# A nanobody against a (p)ppGpp synthetase/hydrolase

The target is a bifunctional (p)ppGpp synthetase/guanosine-3',5'-bis(diphosphate) 3'-pyrophosphohydrolase from a Candidatus Brocadiia bacterium, possibly just one domain of it. Structures and effects on binding are presumably sensible guesses from a prediction model, and none is measured.

Target sequence: MTKFFFFSNLKNMNIEALVDLLHHGQMRKTGEPYTSHLYAVRNILIEEGINDKAILESALLHDTLEDSDITREYLSLWFGNQVAGIVEAVTKSPSWNTSYCRMKSNLSEMQLAWIKYPEAILVKMADRLHNLRTIQGLPPHKWPLYLEETKTHLLPLFSQIMNNRLVRCLSFLAVMESLLSKLQQEIKKIEKSF

Starting nanobody: QVQLQESGGGLVQAGGSLRLSCAASGNINSSYAMGWYRQAPGKEREFVAGIRGDETRYADSVKGRFTISRDNAKNTVYLQMNSLKPEDTAVYYCAAADLAKLGLYWGQGTQVTVSS

Backbone model:
């Protein structure tokens, strides 16, 4: 029952209504709906000047493959192959705070996915920036590990991929550079609060 | 419950054309997304074309050569495949998605073989 959707207007459902349905009842520790994070990630990209429909849709959908029964094929049928590819590439992002061995085994696969769908880098940068801006949702004893993961592992990986010849030709490279700078600034801000 | 049956596959020479059909049993309305996927031996299944309402989408590899269309009166979706190439050889699967169920219904597949 809870996996099924009974709205009569499904033909013209916008992406926000779908996202609200998929995450219904899911909350952040600060008490707002989980979807507020997804909208904030999209808004960060809009504020940086991103207008591309596929990138903005992918920002809203970036947790669906991880958090729901939705498949890549479902995403491609509804939103197209570019959105499905971006969301899949974001889903392949490494997590150093859960398993270092798992991260090592998937690193080359992740790098290939991000080179194929470099829009995933934009989405991941905006996602991480929002999480840093809302770091008070984590217990304070976890802040140093989260900052270390970002500063020591994730940002160097972004920089490495941004030096790839195919990525350096992209029209949104300047946005990646702006977001990287904002991520660095946010880390320094949090470190000063220690 | 929805069942999907593909037809129209076969052997064709490179440069030729085929039209695939996918008949749906059950009550499929215009709110369903429907489309085609294909899988060559030893490769992953890949998206080919989709239709939702009046909106169509195509994989880059088939854009300009393939056309998807829908006849709601017959509960049937079509894939017109023109200028076929040997790399189009695959089993073609019809798929349908109902947003309310958050999943896909699949057909059993129809073989398309393009000879050089």
């Amino acid at each position: 029952m809870t996996k099924f959707f009974f709205f009569s207007n499904l033909k013209n459902m916008n992406i926000e209504a779908l996202v609200d349905l998929l995450h219904h009842g899911q909350m952040r520790k600060t008490g707002e709906p989980y979807t507020s994070h997804l909208y904030a990630v999209r808004n960060i990209l809009i504020e940086e000047g991103i207008n591309d429909k596929a990138i903005l849709e992918s920002a809203l959908l970036h947790d669906t493959l991880e958090d729901s029964d939705i498949t890549r094929e479902y995403l491609s049928l509804w939103f197209g192959n570019q959105v499905a590819g971006i969301v899949e590439a974001v889903t392949k992002s490494p997590s150093w705070n859960t398993s270092y061995c798992r991260m090592k085994s998937n690193l080359s696969e992740m790098q290939l996915a991000w080179i194929k769908y470099p829009e995933a880098i934009l989405v991941k940068m905006a996602d991480r920036l929002h999480n840093l801006r809302t770091i008070q949702g984590l217990p304070p004893h976890k802040w140093p590990l989260y900052l270390e993961e970002t500063k020591t592992h994730l940002l160097p990986l972004f920089s490495q991929i941004m030096n790839n010849r195919l990525v350096r030709c992209l029209s949104f490279l300047a946005v990646m550079e702006s977001l990287l700078s904002k991520l660095q600034q946010e880390i320094k801000k949090i470190e000063k609060s220690f | 419950q929805v069942q999907l049956q593909e037809s129209g596959g076969g052997l064709v020479q490179a440069g030729g054309s085929l039209r695939l059909s996918c008949a749906a049993s059950g009550n499929i309305n215009s709110s369903y997304a429907m489309g085609w996927y294909r899988q060559a031996p030893g490769k992953e299944r890949e998206f080919v074309a989709g239709i939702r309402g009046d909106e169509t989408r195509y994989a880059d590899s088939v854009k300009g050569r393939f056309t998807i269309s829908r006849d709601n009166a017959k509960n049937t979706v079509y894939l017109q495949m023109n200028s076929l190439k040997p790399e189009d050889t695959a089993v073609y699967y019809c798929a349908a998605a109902d947003l309310a169920k958050l999943g896909l219904y699949w057909g059993q597949g129809t073989q398309v073989t393009v000879s050089s």

Numbering is sequential along each chain, with no antibody scheme.

The nanobody sits on a target helix bearing E73, Y74, S76, L77 and W78. Its framework residues Y37, F47 and W106 lie along this helix, with Y37 hydrogen bonding to E73 and S76. CDR1 and CDR2 meet the stretch from L77 to G80, while CDR3 covers Y74 and reaches the target's M13, L18, L22 and I70. Each mutant is made from, and compared with, the best design so far, called the parent.

## CDR2 and CDR3 beside the helix

What does G50E do in CDR2? It is predicted to weaken binding greatly. The binder's G50 only grazes the target's L77, and with glutamate the model finds no convincing pose. A charged side chain may be hard to bury beside that leucine.

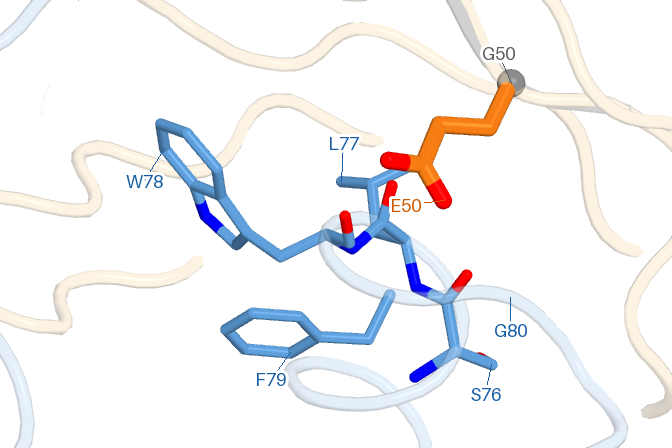
G50E laid onto the parent's pose near target S76 to G80, with the old side chain gray, the new one orange and target residues blue. Each close-up shows one of several predicted models, with close polar atoms joined by dashes; a bond that most other predictions lack is treated as absent in the text.

How does the hydrophobic G50L fare? It too is far less likely to bind, by the model. Leucine should suit the target's L77 chemically, yet no reliable complex emerges, which suggests a shortage of room.

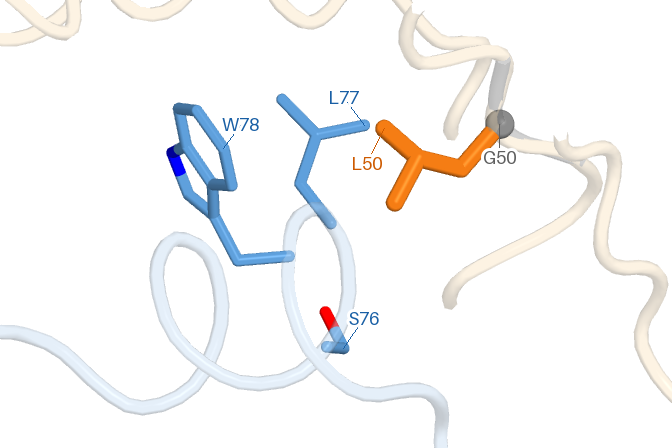
G50L laid onto the parent's pose near target S76, L77 and W78.

What about L104S in CDR3? This substitution is predicted to be very harmful. The binder's L104 rests against the target's E73 and Y74, and with serine the pose becomes uncertain. A small polar side chain probably leaves that surface uncovered.

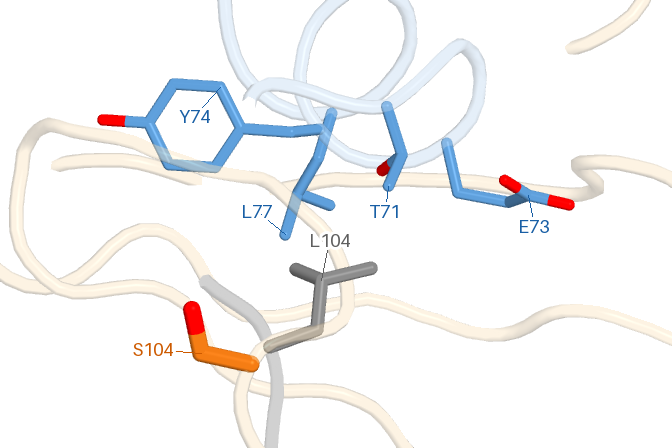
L104S laid onto the parent's pose near target T71, E73, Y74 and L77.

What happens with G50H? The mutant underperforms badly in silico. The light touch of glycine on the target's L77 gives way to no dependable placement. Acidic, aliphatic and aromatic replacements now share a result, pointing to size or to glycine's backbone freedom.

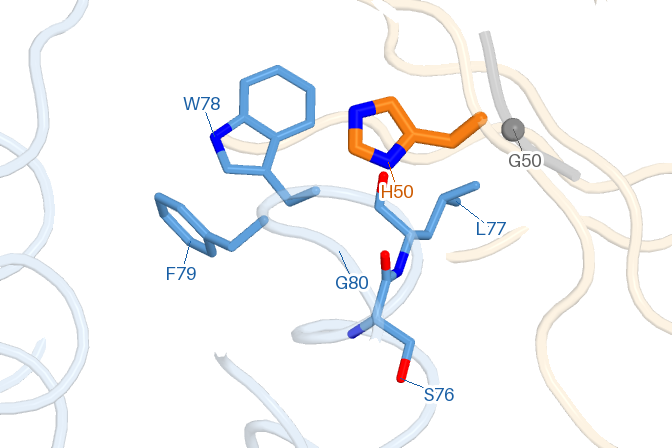
G50H near target S76 to G80.

How do G50V and L99Y act together? They are predicted to weaken binding sharply. In the parent, L99 of CDR3 nestles among the target's M13, L18, Y74 and W78, but this mutant has no trustworthy pose. Valine at 50 could account for that, so the tyrosine cannot be judged separately.

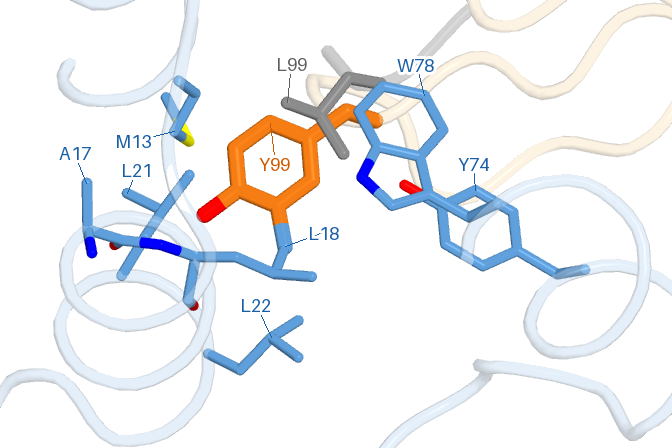
L99Y near target M13, L18, L21, L22, Y74 and W78.

And G50I with L99R? By the model, this pair is much less likely to bind and cannot be placed with confidence. Isoleucine may crowd the target's L77, while arginine brings charge to a hydrophobic patch. Either could be responsible.

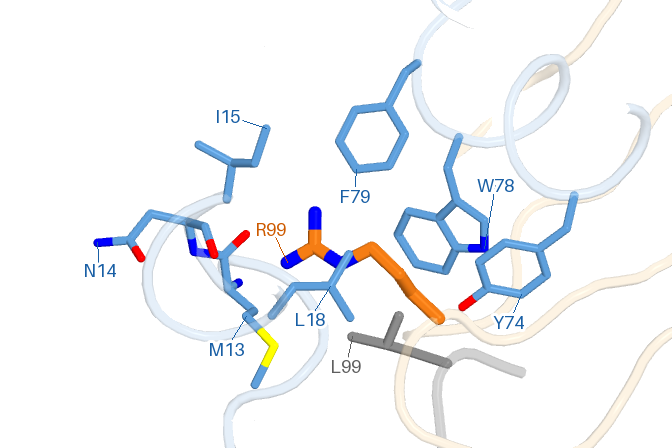
L99R laid onto the parent's pose near target M13, L18, Y74, W78 and F79.

What follows from L99G with G103P? The combination is predicted to be strongly harmful, and its pose is unresolved. It removes the binder's leucine side chain and puts a rigid proline where glycine skims the target's Y74. Lost contact, an altered CDR3 shape or both may be involved.

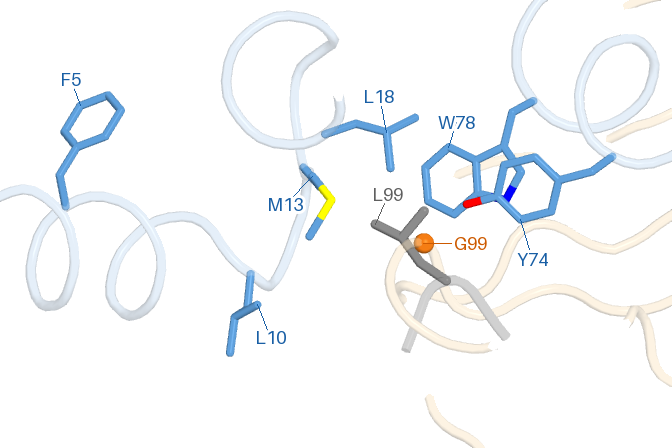
L99G near target M13, L18, Y74 and W78.

## CDR1 and CDR3 near the target's N-terminal loop

What do A100W and G103Y do in CDR3? They are predicted to be harmless, with no clear gain. The binder's A100 hardly reaches the target's L10, whereas W100 lies against F7, S8, A17 and L21 and hydrogen bonds to the F7 backbone. Y103 makes no lasting contact. The binder's R52 gains a hydrogen bond to the target's W78 backbone but nears the like-charged K53, which may offset the gains. The parent stays.

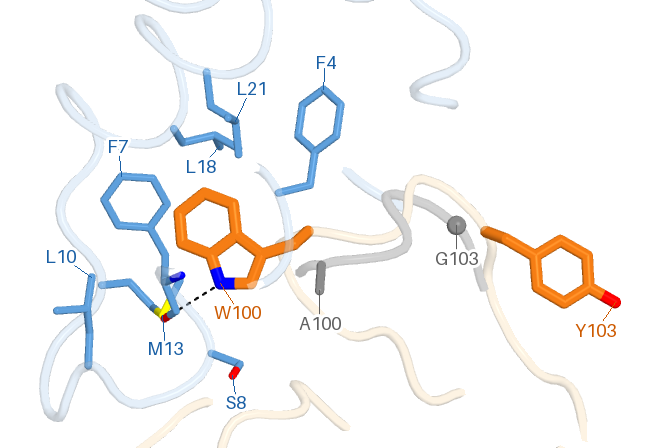
A100W and G103Y, with target F7, S8, L10 and L21 among the residues drawn.

How does S31Y in CDR1 fare with A100M? The mutant performs about like the parent in silico. The binder's S31 only brushes the target's L10, K11 and W78, while Y31 settles against L10 and K11 and hydrogen bonds to the F7 backbone. M100 finds no stable partner. The added contacts bring no evident benefit, and neither substitution is kept.

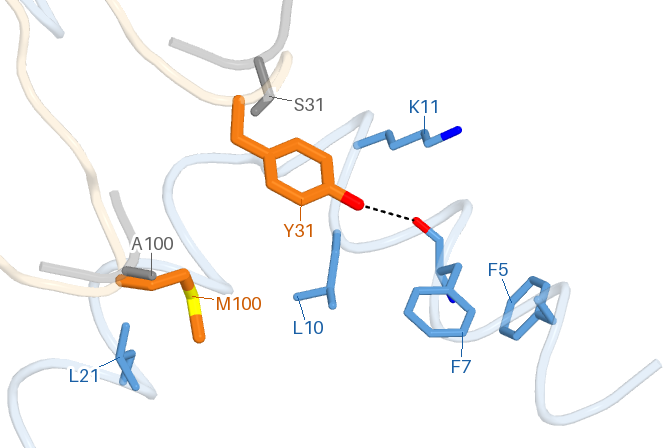
S31Y and A100M near target F5, F7, L10, K11 and L21.

What about S31I with A97G? This mutant outperforms the parent in silico. The binder's I31 meets the target's F6, while G97 in CDR3 gives up most of alanine's contact with Y74 and W78. The pose shifts: the binder's Y32 reaches L10 and W78, its M34 reaches F6, and its L99 leaves L18. Hydrophobic contact at 31 and extra room at 97 may both matter. Both substitutions enter the new parent.

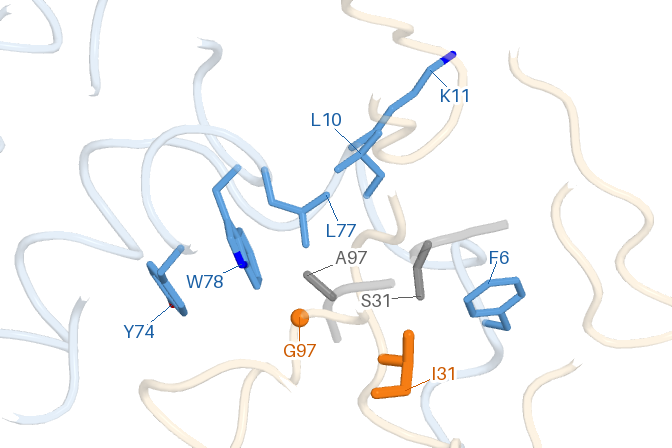
S31I and A97G near target F6, L10, K11, Y74, L77 and W78.

## Around the target's Y74 and W78

What does L99A do to this parent? It is predicted to leave binding about the same. Leucine leans on the target's M13 and W78, and alanine scarcely reaches either. In this pose the large side chain appears dispensable, though with no gain the parent keeps L99.

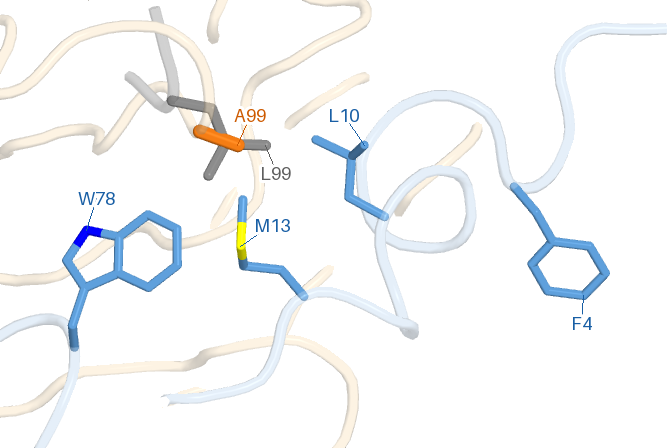
L99A near target F4, L10, M13 and W78.

How do A33P in CDR1 and L104Y compare? Together they are predicted to weaken binding. P33 adds the target's W78 to alanine's contact with L77, but Y104 trades Y74 for T71 while keeping E73. The pose moves, and the binder's M34 loses the target's F6. Uncovering Y74 would fit the L104S result, although the proline may share the blame.

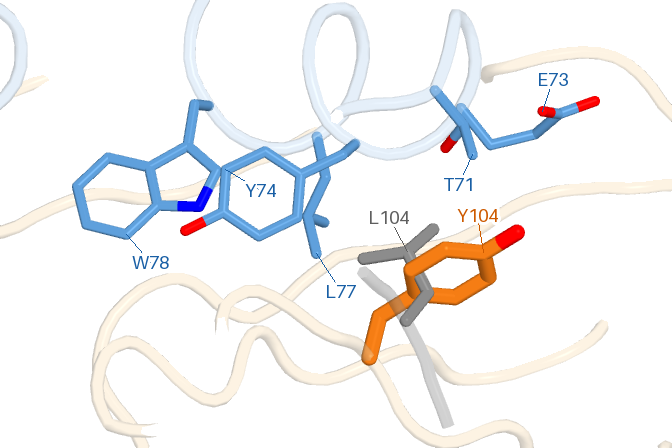
L104Y near target T71, E73, Y74, L77 and W78.

What happens with G97F? The mutant is far less likely to bind, by the model. The binder's G97 sits just within reach of the target's L77 and W78, and phenylalanine leaves no credible pose. A site that accepts glycine or alanine probably has no space for a ring.

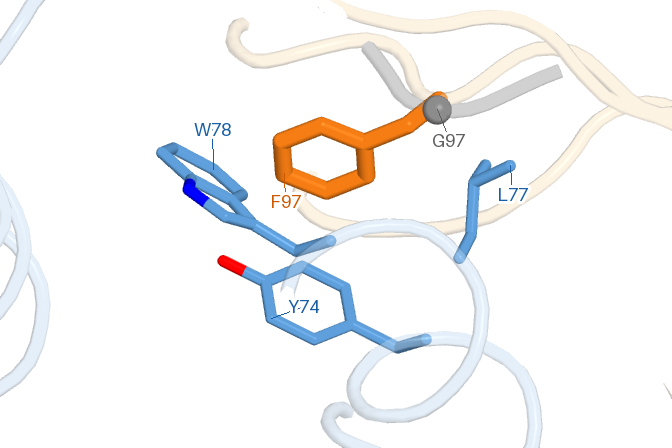
G97F near target Y74, L77 and W78.

## The rim of the interface

What does L102K do in CDR3? It is predicted to be helpful. Like leucine, lysine lies against the target's L22 and I70, and it adds a hydrogen bond to the L22 backbone. Its long carbon chain plausibly preserves the hydrophobic contact while its charged tip suits the nearby acidic loop. Although the binder's Y37 loses its hydrogen bond to the target's S76, K102 is carried forward.

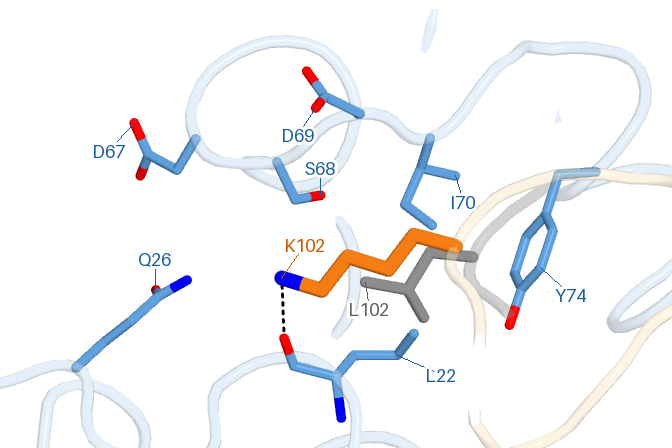
L102K near target L22, Q26, D67, D69 and I70.

How does Y32G in CDR1 fare with R57N in CDR2? The pair is predicted to strengthen binding, and both are kept. The binder's Y32 contacts the target's L10, M13 and W78 and hydrogen bonds to the M13 backbone, while G32 retains only a faint touch on W78. N57 rests on the target's G80, giving up arginine's contact with F79 and hydrogen bond to the W78 backbone.

Elsewhere, the binder's Y37 gains L77, its R52 gains F79, and its E55 forms a salt bridge with the target's K53. Smaller side chains may let their neighbors settle closer, and removing a positive charge may favor the approach to K53. The two effects cannot be separated.

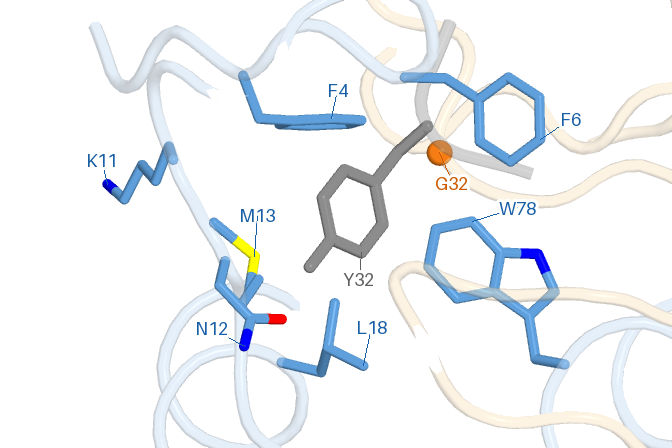
Y32G near target F4, F6, K11, M13, L18 and W78.

## The resulting design

The best design carries S31I, Y32G, R57N, A97G and L102K. It far outperforms the start in silico, with a confidently predicted interface.

Final sequence: QVQLQESGGGLVQAGGSLRLSCAASGNINSIGAMGWYRQAPGKEREFVAGIRGDETNYADSVKGRFTISRDNAKNTVYLQMNSLKPEDTAVYYCAAGDLAKKGLYWGQGTQVTVSS

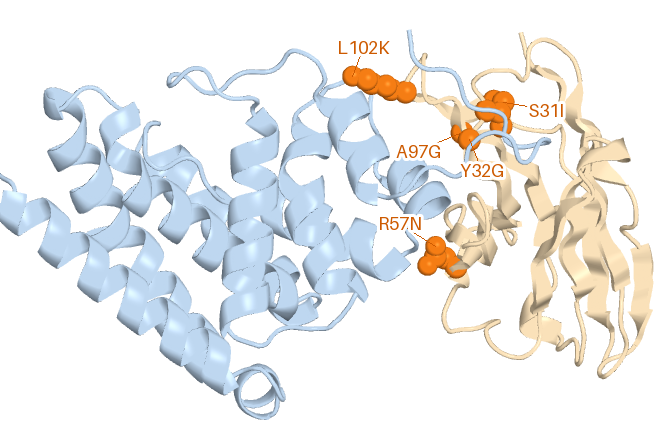
The whole final complex, with the target pale blue, the binder pale orange and side chains that differ from the start as orange spheres.

## What this target wants

The predictions favor a binder that hugs the target helix from E73 to F79. The binder's Y37, F47 and W106 supply aromatic surfaces, A33 and R52 meet W78, and L104 covers E73, Y74 and L77. Leucine is the favored choice tried at 104. In the final model, the binder's L99 lies among the target's F4, L18, L21, L22 and W78, although alanine is tolerated in an earlier parent.

At the rim, the model favors a long, positive side chain at binder position 102, where lysine ends up paired with the target's D67. The binder's R45 and E55 likewise pair with the target's E73 and K53. I31 with G97, and G32 with N57, are supported only as pairs.

The predictions argue against replacing the binder's G50, putting a ring at 97 or placing a small polar residue at 104. Extra contacts from large aromatics at 31 or 100 bring no predicted gain in the combinations tried.